# Nanobody design against a fish rhodanese domain

A methionine in a loop, with a cysteine shortly before it and a pair of arginines just after, marks this site on a rhodanese domain-containing protein from ray-finned fishes (Actinopterygii). Every structure and effect described here was predicted, and none was measured.

The target: CAKSDKDNISYEDLQVLLKENQNLVLVDVRSKGEVDNGHIPGSINIPLDTVESAFKLPPEDFKSKYGKTKPEKDSQDLVFHCQMGRRGETATKQARQLGYSKARNYAGGYMEWSKKQNK

The starting nanobody: QVQLQESGGGLVQAGGSLRLSCAASGQTDSIDMMGWFRQAPGKEREFVALILRFSSYTYYADSVQGRFTISRDNAETTVYLQMNSLKPEDTAVYYCAAYVDDEDFDPNRADYWGQGTQVTVSS

Backbone model:
């Protein structure tokens, strides 16, 4: 079917990473205004139109700007997400084109996250 | 622009089933989520179900949970609502809804609406 499990991460697996993996870099590619209205705790905000520039920064500049250590190119701990999946998929593809070959998309996005957290 | 066309409504006895379809046409590549709403006479339109395009996530109103199933054709922009165990209170006009560009998202304000299909459940 159309789902690419290699490129996606589930809500359940993301919850595990958030709890147990201190190396996780979870990138919310929504606008600042969207993030200010609610976000996944532990995520950093890199709006979609700045993702390519952000991941071209030297590691020290990335850390200074976003508060997280820039992931290595082979990191399994880089995850992107947005509201409903589209922007996160775009960001994941951009990151993979920059060499982050194991980047994944949380396709359920903040839509799924917020609904499941309010249960 | 996106056009939505519902089909599959009709008259059914309580306990019966119907399957609604919604076909999207036009600039459908921009659709990120589709869903169903319904409106009974004299009542406000209410949310029924939604499905995301980029994941398998679905979400339902409490009143239909376990009885209705939303699904989509993986190759097409057609969304279905399978309605089982229908009750007289399910009687309403059912509207297909589509959401584009997930910036400024509001789940209660779809970007596109269909014209509606009548579902009548007799006791």
């Amino acid at each position: 079917c159309a789902k690419s499990d290699k490129d996606n991460i589930s809500y359940e697996d993301l919850q595990v990473l958030l709890k147990e993996n201190q190396n996780l870099v979870l990138v919310d590619v929504r606008s600042k205004g969207e993030v200010d209205n609610g976000h996944i705790p532990g995520s950093i905000n890199i709006p979609l139109d700045t993702v390519e520039s952000a991941f071209k920064l030297p590691p020290e500049d990335f850390k200074s700007k976003y508060g997280k250590t820039k992931p290595e190119k082979d990191s399994q701990d880089l995850v992107f997400h947005c509201q409903m999946g589209r922007r996160g998929e775009t960001a994941t593809k951009q990151a993979r084109q920059l060499g982050y070959s194991k980047a994944r998309n949380y396709a359920g996005g903040y839509m799924e996250w917020s609904k499941k957290q309010n249960k | 622009q996106v056009q939505l066309q519902e089909s599959g409504g009709g008259l059914v006895q309580a306990g019966g089933s119907l399957r609604l379809s919604c076909a999207a046409s036009g600039q459908t590549d921009s659709i990120d989520m589709m869903g169903w709403f319904r409106q009974a006479p004299g009542k406000e339109r209410e949310f029924v179900a939604l499905i995301l395009r980029f994941s398998s996530y679905t979400y339902y109103a409490d009143s239909v949970q376990g009885r209705f199933t939303i699904s989509r054709d993986n190759a097409e922009t057609t969304v279905y609502l399978q309605m089982n165990s229908l009750k007289p209170e399910d009687t309403a006009v059912y509207y297909c809804a589509a959401y584009v560009d997930d910036e400024d998202f509001d789940p209660n304000r779809a970007d596109y609406w269909g014209q509606g299909t009548q579902v009548t459940v007799s006791s």

Numbering runs sequentially along each chain, without an antibody scheme. Each candidate edited the nanobody and was compared with the incumbent, the best design so far, which stayed in place unless a replacement is noted.

## 1. R53Y

R53, in CDR2, lay near the target's R86, another positive charge. With tyrosine, the design ranked lower. Y53 found no lasting partner, and although the binder gained hydrogen bonds elsewhere, its F105 lost the target's Q83. Relieving the repulsion was apparently not enough.

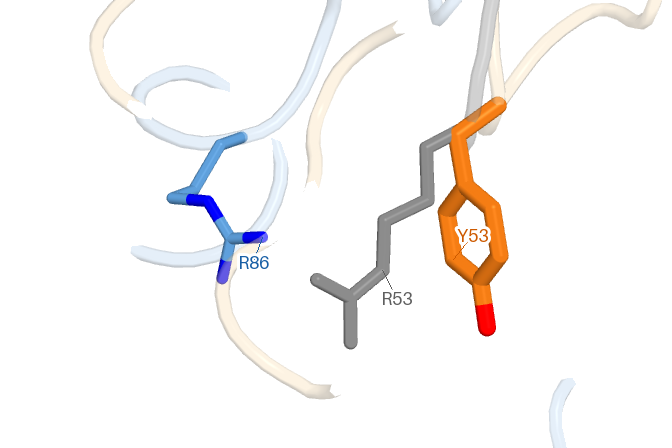
R53Y near R86, with the old side chain gray, the new one orange and target residues blue. Dashes in these pictures mark polar contacts in a single prediction; the description keeps to bonds found in a majority of the models.

## 2. S55N and Y57M

In CDR2, S55 rested on the target's A107, and Y57 on its helical E112 and K116. The predicted effect was strongly negative, and the binder could not be placed reliably. Either a larger residue at 55 or the missing ring could have been responsible.

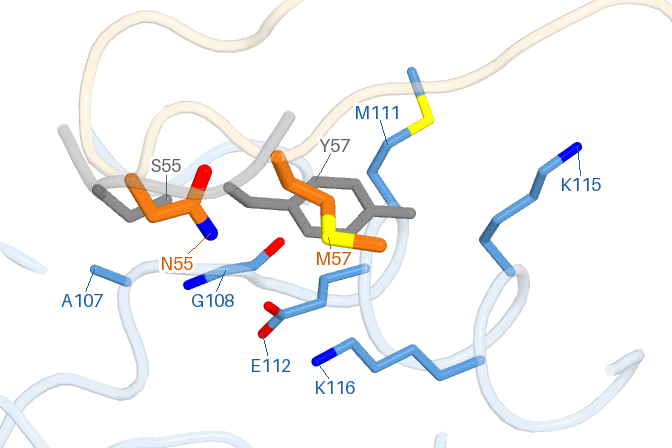
S55N and Y57M beside target A107, E112 and K116.

## 3. D29R and F105L

D29, in CDR1, hydrogen-bonded through its backbone to the target's R86, while F105, in CDR3, covered target Q83, M84 and M111. This candidate was a far poorer predicted binder, with no dependable binding mode. Arginine may have repelled R86, or leucine may have covered too little of the methionines.

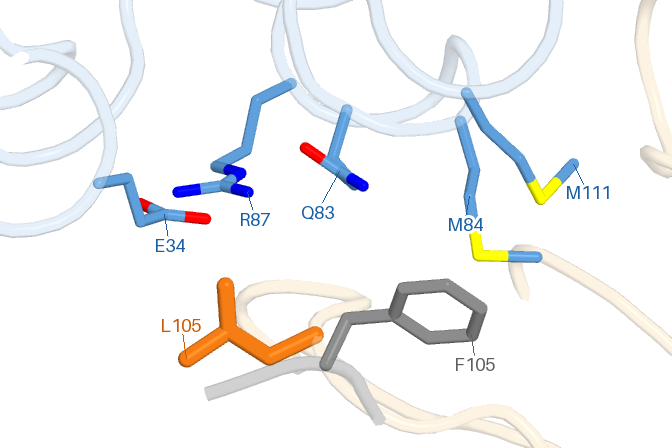
F105L with target Q83, M84 and M111.

## 4. I31L and F54S

I31, in CDR1, only grazed the target's R86, whereas F54, in CDR2, lay against target G85, R86 and E89. The pair was predicted to be severely damaging and left the placement uncertain. Losing the broad ring seemed the likelier cause, though neither edit was tested alone.

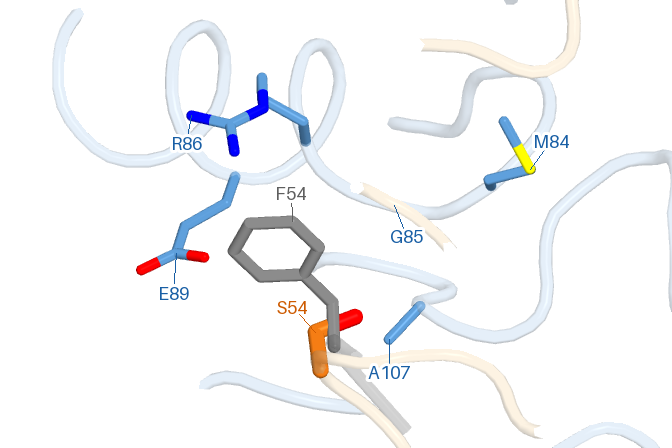
F54S, overlaid on the earlier pose, with target G85, R86 and E89.

## 5. D102E and F105L

D102, in CDR3, formed a salt bridge with the target's R87 and a hydrogen bond to its M84 backbone. F105 lay on target Q83, M84 and M111. The candidate ranked far lower, without a trustworthy pose. F105L had now appeared in two such results, making it a suspect without isolating it.

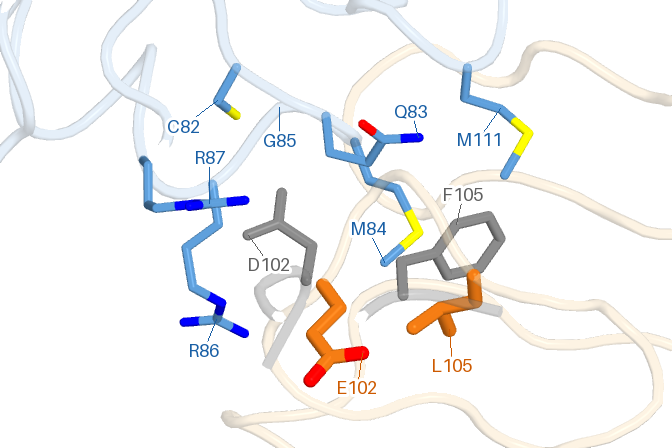
D102E and F105L, overlaid on the earlier pose, with target M84, R87 and M111.

## 6. Y57F

This edit removed the hydroxyl from Y57, which touched the target's E112 and K116. The result was expected to be a much stronger binder and became the incumbent. F57 kept those partners and added target M111 and K115. A purely nonpolar ring probably settled better against the methionine and the hydrocarbon stems of the charged side chains.

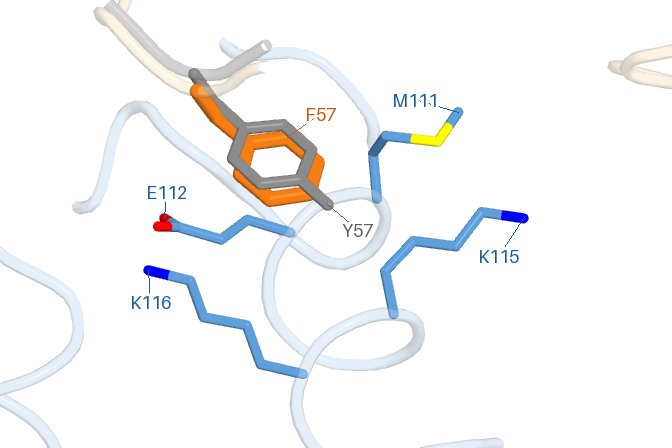
Y57F against target M111, E112, K115 and K116.

## 7. M33I and F57H

M33, in CDR1, contacted the target's M84 and M111, and F57 spanned its M111, E112, K115 and K116. Predicted binding was far weaker, and no convincing complex emerged. Shorter, branched isoleucine and polar histidine could each have spoiled this nonpolar packing.

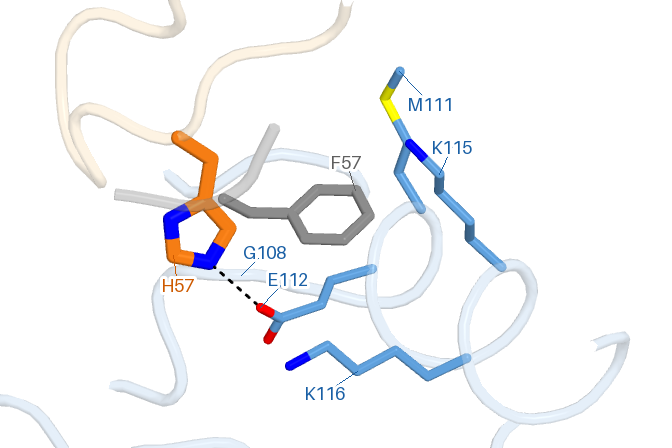
F57H with target M111, E112, K115 and K116.

## 8. D102Y and E103S

In the incumbent, D102 now only brushed the target's E34 and R87. Its neighbour E103 touched target S31 and E34, despite sharing the latter's charge. The predicted effect was negative. Y102 leaned on E34, S103 hardly reached target M84, and the binder's F105 lost M84. That loss may have outweighed the relief of repulsion.

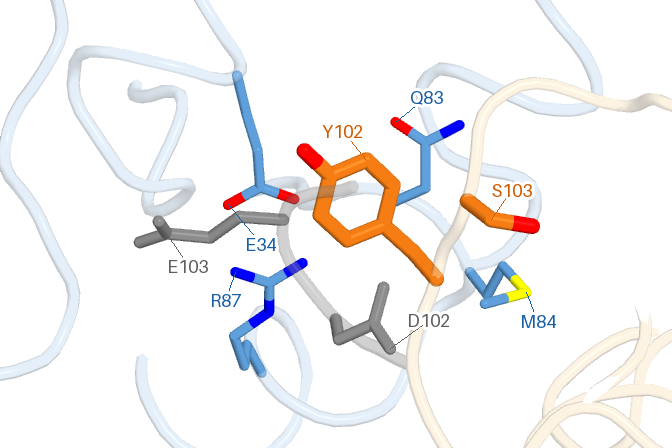
D102Y and E103S with target E34, M84 and R87, the old binder overlaid on the new pose.

## 9. L52I

L52, in CDR2, nestled against the target's M84, G108 and M111. Its isomer gave a poorer predicted binder. I52 kept G108 and M111 but lost M84, and the binder's F54 slipped off target E89. Branching closer to the backbone probably gave the wrong shape to reach both methionines.

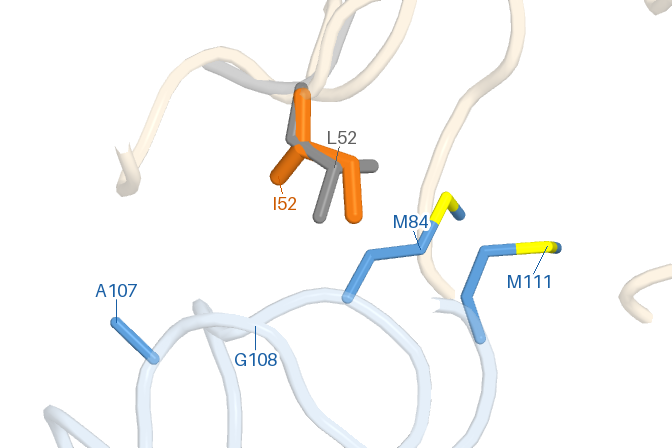
L52I among target M84, G108 and M111.

## 10. L50E

L50, in CDR2, made only glancing contact with the target's M111. Glutamate was predicted to be damaging. It formed a salt bridge with target K115, but the binder's F57 lost M111. The ion pair perhaps could not repay the cost of placing a charge beside nonpolar packing.

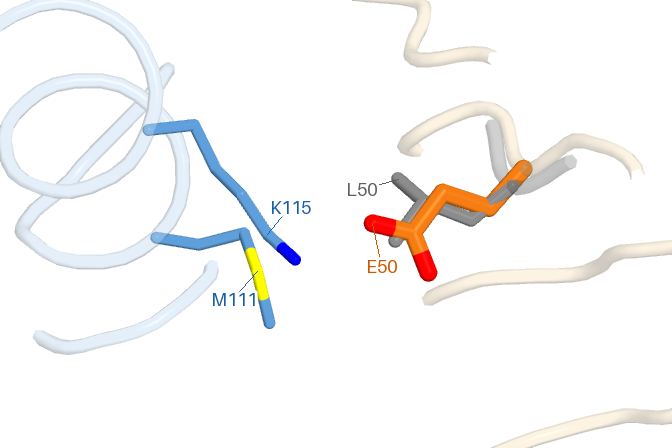
L50E with target M111 and K115.

## 11. S55Y and F57N

S55 sat on the target's A107, and F57 on the helix from M111 to K116. The candidate was expected to be a much weaker binder, and its position was unresolved. Crowding at 55 and loss of the nonpolar ring were both plausible causes.

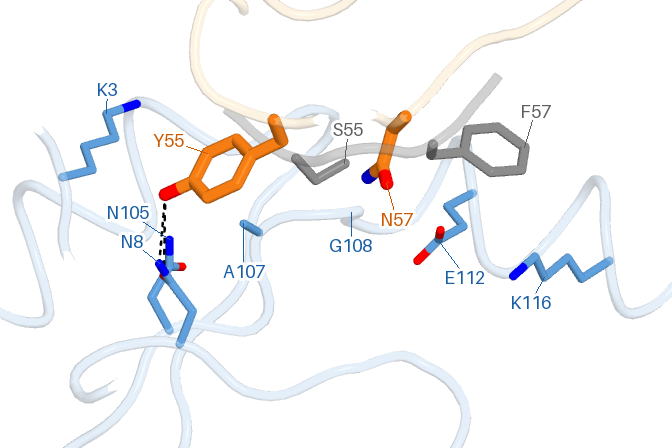
S55Y and F57N near target A107, E112 and K116.

## 12. S55T

Here a methyl group was added to S55, which faced the target's A107. The design ranked far lower. T55 still touched A107, while the binder's F54 lost target E89 and its D101 gained a hydrogen bond to the target's M84 backbone. These shifts hinted at tight space, though they did not fully explain so large an effect.

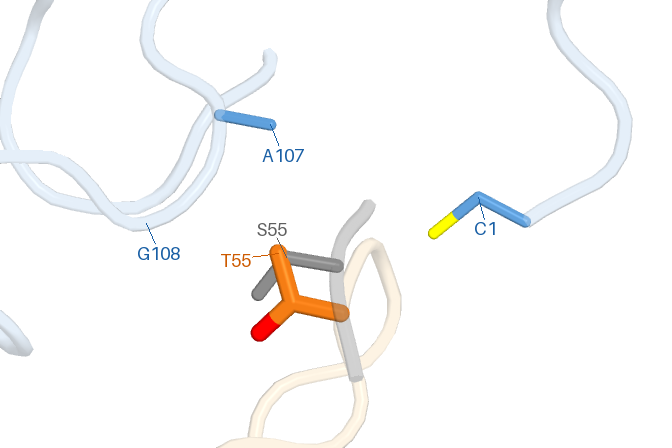
S55T beside target A107 and G108.

## 13. R53S and D102E

R53 still lay near the target's R86, and D102 scarcely met its E34 and R87. Together the edits were predicted to be advantageous, and both entered the incumbent. S53 had no steady partner, and the binder's S30 gained a backbone hydrogen bond to R86. E102 lay along target C82, Q83, M84 and R87, hydrogen-bonding to the M84 and G85 backbone and forming a salt bridge with R87.

The extra methylene probably let the carboxylate reach this loop, although R53S may have shared the credit. The result also deepened suspicion of F105L in candidate 5.

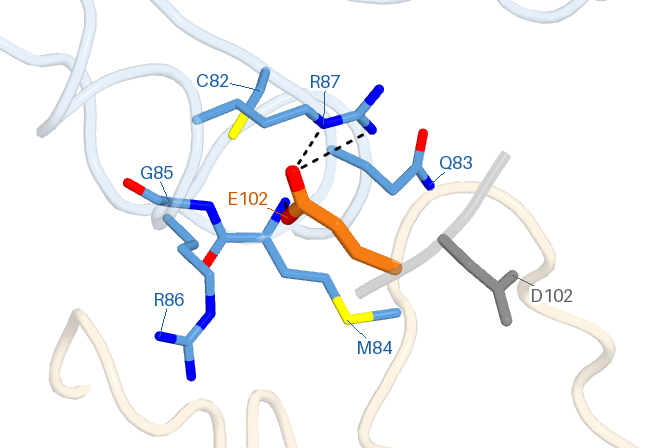
D102E at the target loop from C82 to R87.

## 14. D104N and P107L

Neither D104 nor P107, both in the binder's CDR3, touched the target consistently. The candidate was a better predicted binder and became the incumbent. The new residues also lacked steady contacts, so the interface did not explain the gain. A change in the loop's shape or charge was possible.

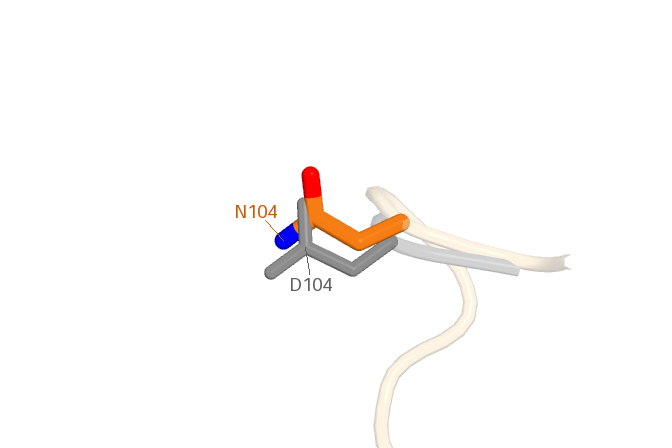
D104N, with no target residue near enough to draw.

## 15. F54Y and E102I

F54 covered the target's G85, R86 and E89, while E102 engaged its M84 backbone and R87. The predicted effect was strongly negative. Y54 kept its partners and added a hydrogen bond to R86, but I102 only skimmed target E34 and R87. Losing the carboxylate was the likelier cause, though the edits were not separated.

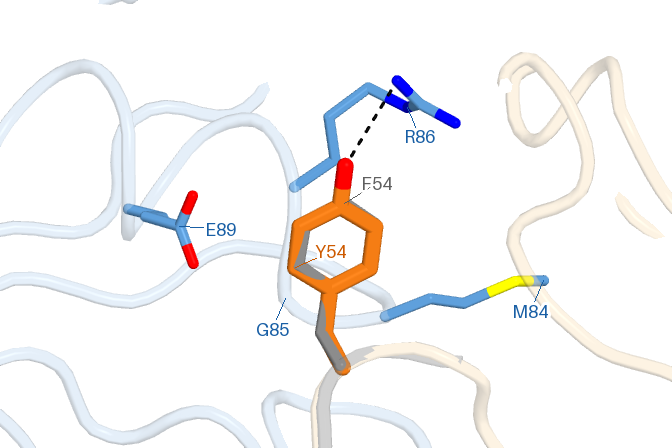
F54Y against target G85, R86 and E89.

## 16. D32A and S55D

D32, in CDR1, touched the target's M84 and formed a salt bridge with its R86, while S55 adjoined target A107. This pair ranked far lower and yielded no credible pose. Alanine could not keep the salt bridge, and aspartate brought bulk and charge to an apparently tight spot, so either could have mattered.

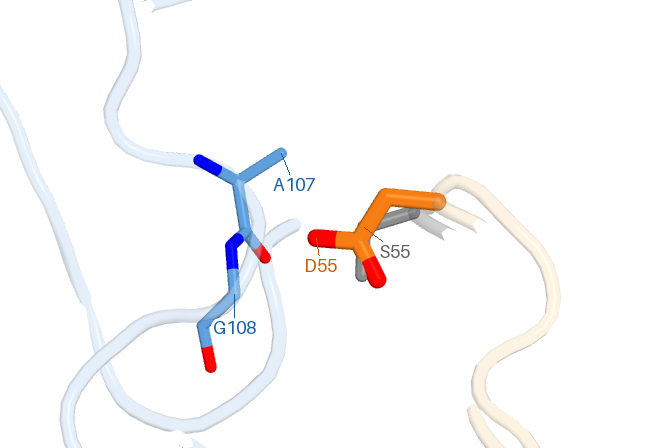
S55D, overlaid on the earlier pose, beside target A107 and G108.

## 17. F57I

F57 lay across the target's M111, E112, K115 and K116. Isoleucine was predicted to be highly damaging. I57 retained only E112, and although new contacts appeared elsewhere, CDR1 lost its backbone hydrogen bonds to target R86. Hydrophobicity alone seemed insufficient without the ring's breadth.

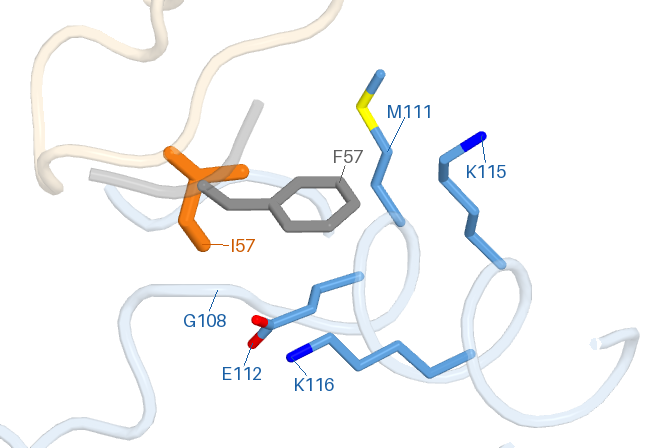
F57I with target M111, E112, K115 and K116.

## What the predictions favor

The best design came from candidate 14 and carried R53S, Y57F, D102E, D104N and P107L. It ranked far above the start, with a confidently modelled interface.

Its sequence: QVQLQESGGGLVQAGGSLRLSCAASGQTDSIDMMGWFRQAPGKEREFVALILSFSSFTYYADSVQGRFTISRDNAETTVYLQMNSLKPEDTAVYYCAAYVDEENFDLNRADYWGQGTQVTVSS

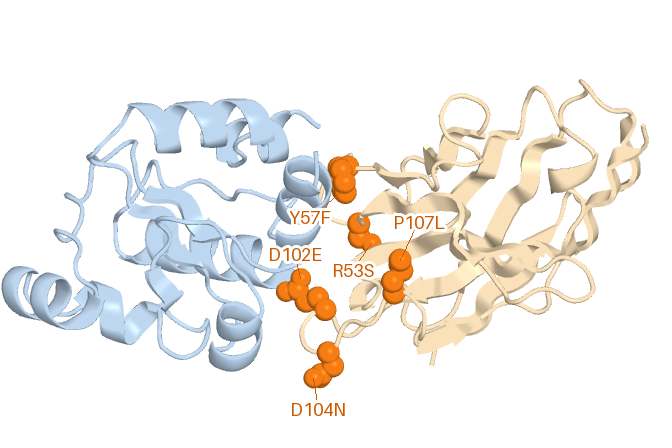
The final complex, with the target pale blue, the binder pale orange and the changed side chains as orange spheres.

The predictions favor nonpolar cover for the target's M84 and M111, supplied by binder M33, L52 and F105, and phenylalanine at binder position 57 against the helix. The clearest evidence concerns 57 and 52, along with serine at 55, since each was edited alone.

Paired edits suggest keeping a ring at binder position 54 and acids facing the target's arginines: D32 for R86, and E102 for R87 and the adjoining backbone. They also favor carrying S53, N104 and L107, whose individual contributions remain unknown.

The predictions argue against anything larger than serine at 55, isoleucine at 52 or 57, glutamate at 50, tyrosine at 53 and, less certainly, leucine at 105. A new salt bridge or hydrogen bond is not expected to help reliably when it costs packing against the target's methionines.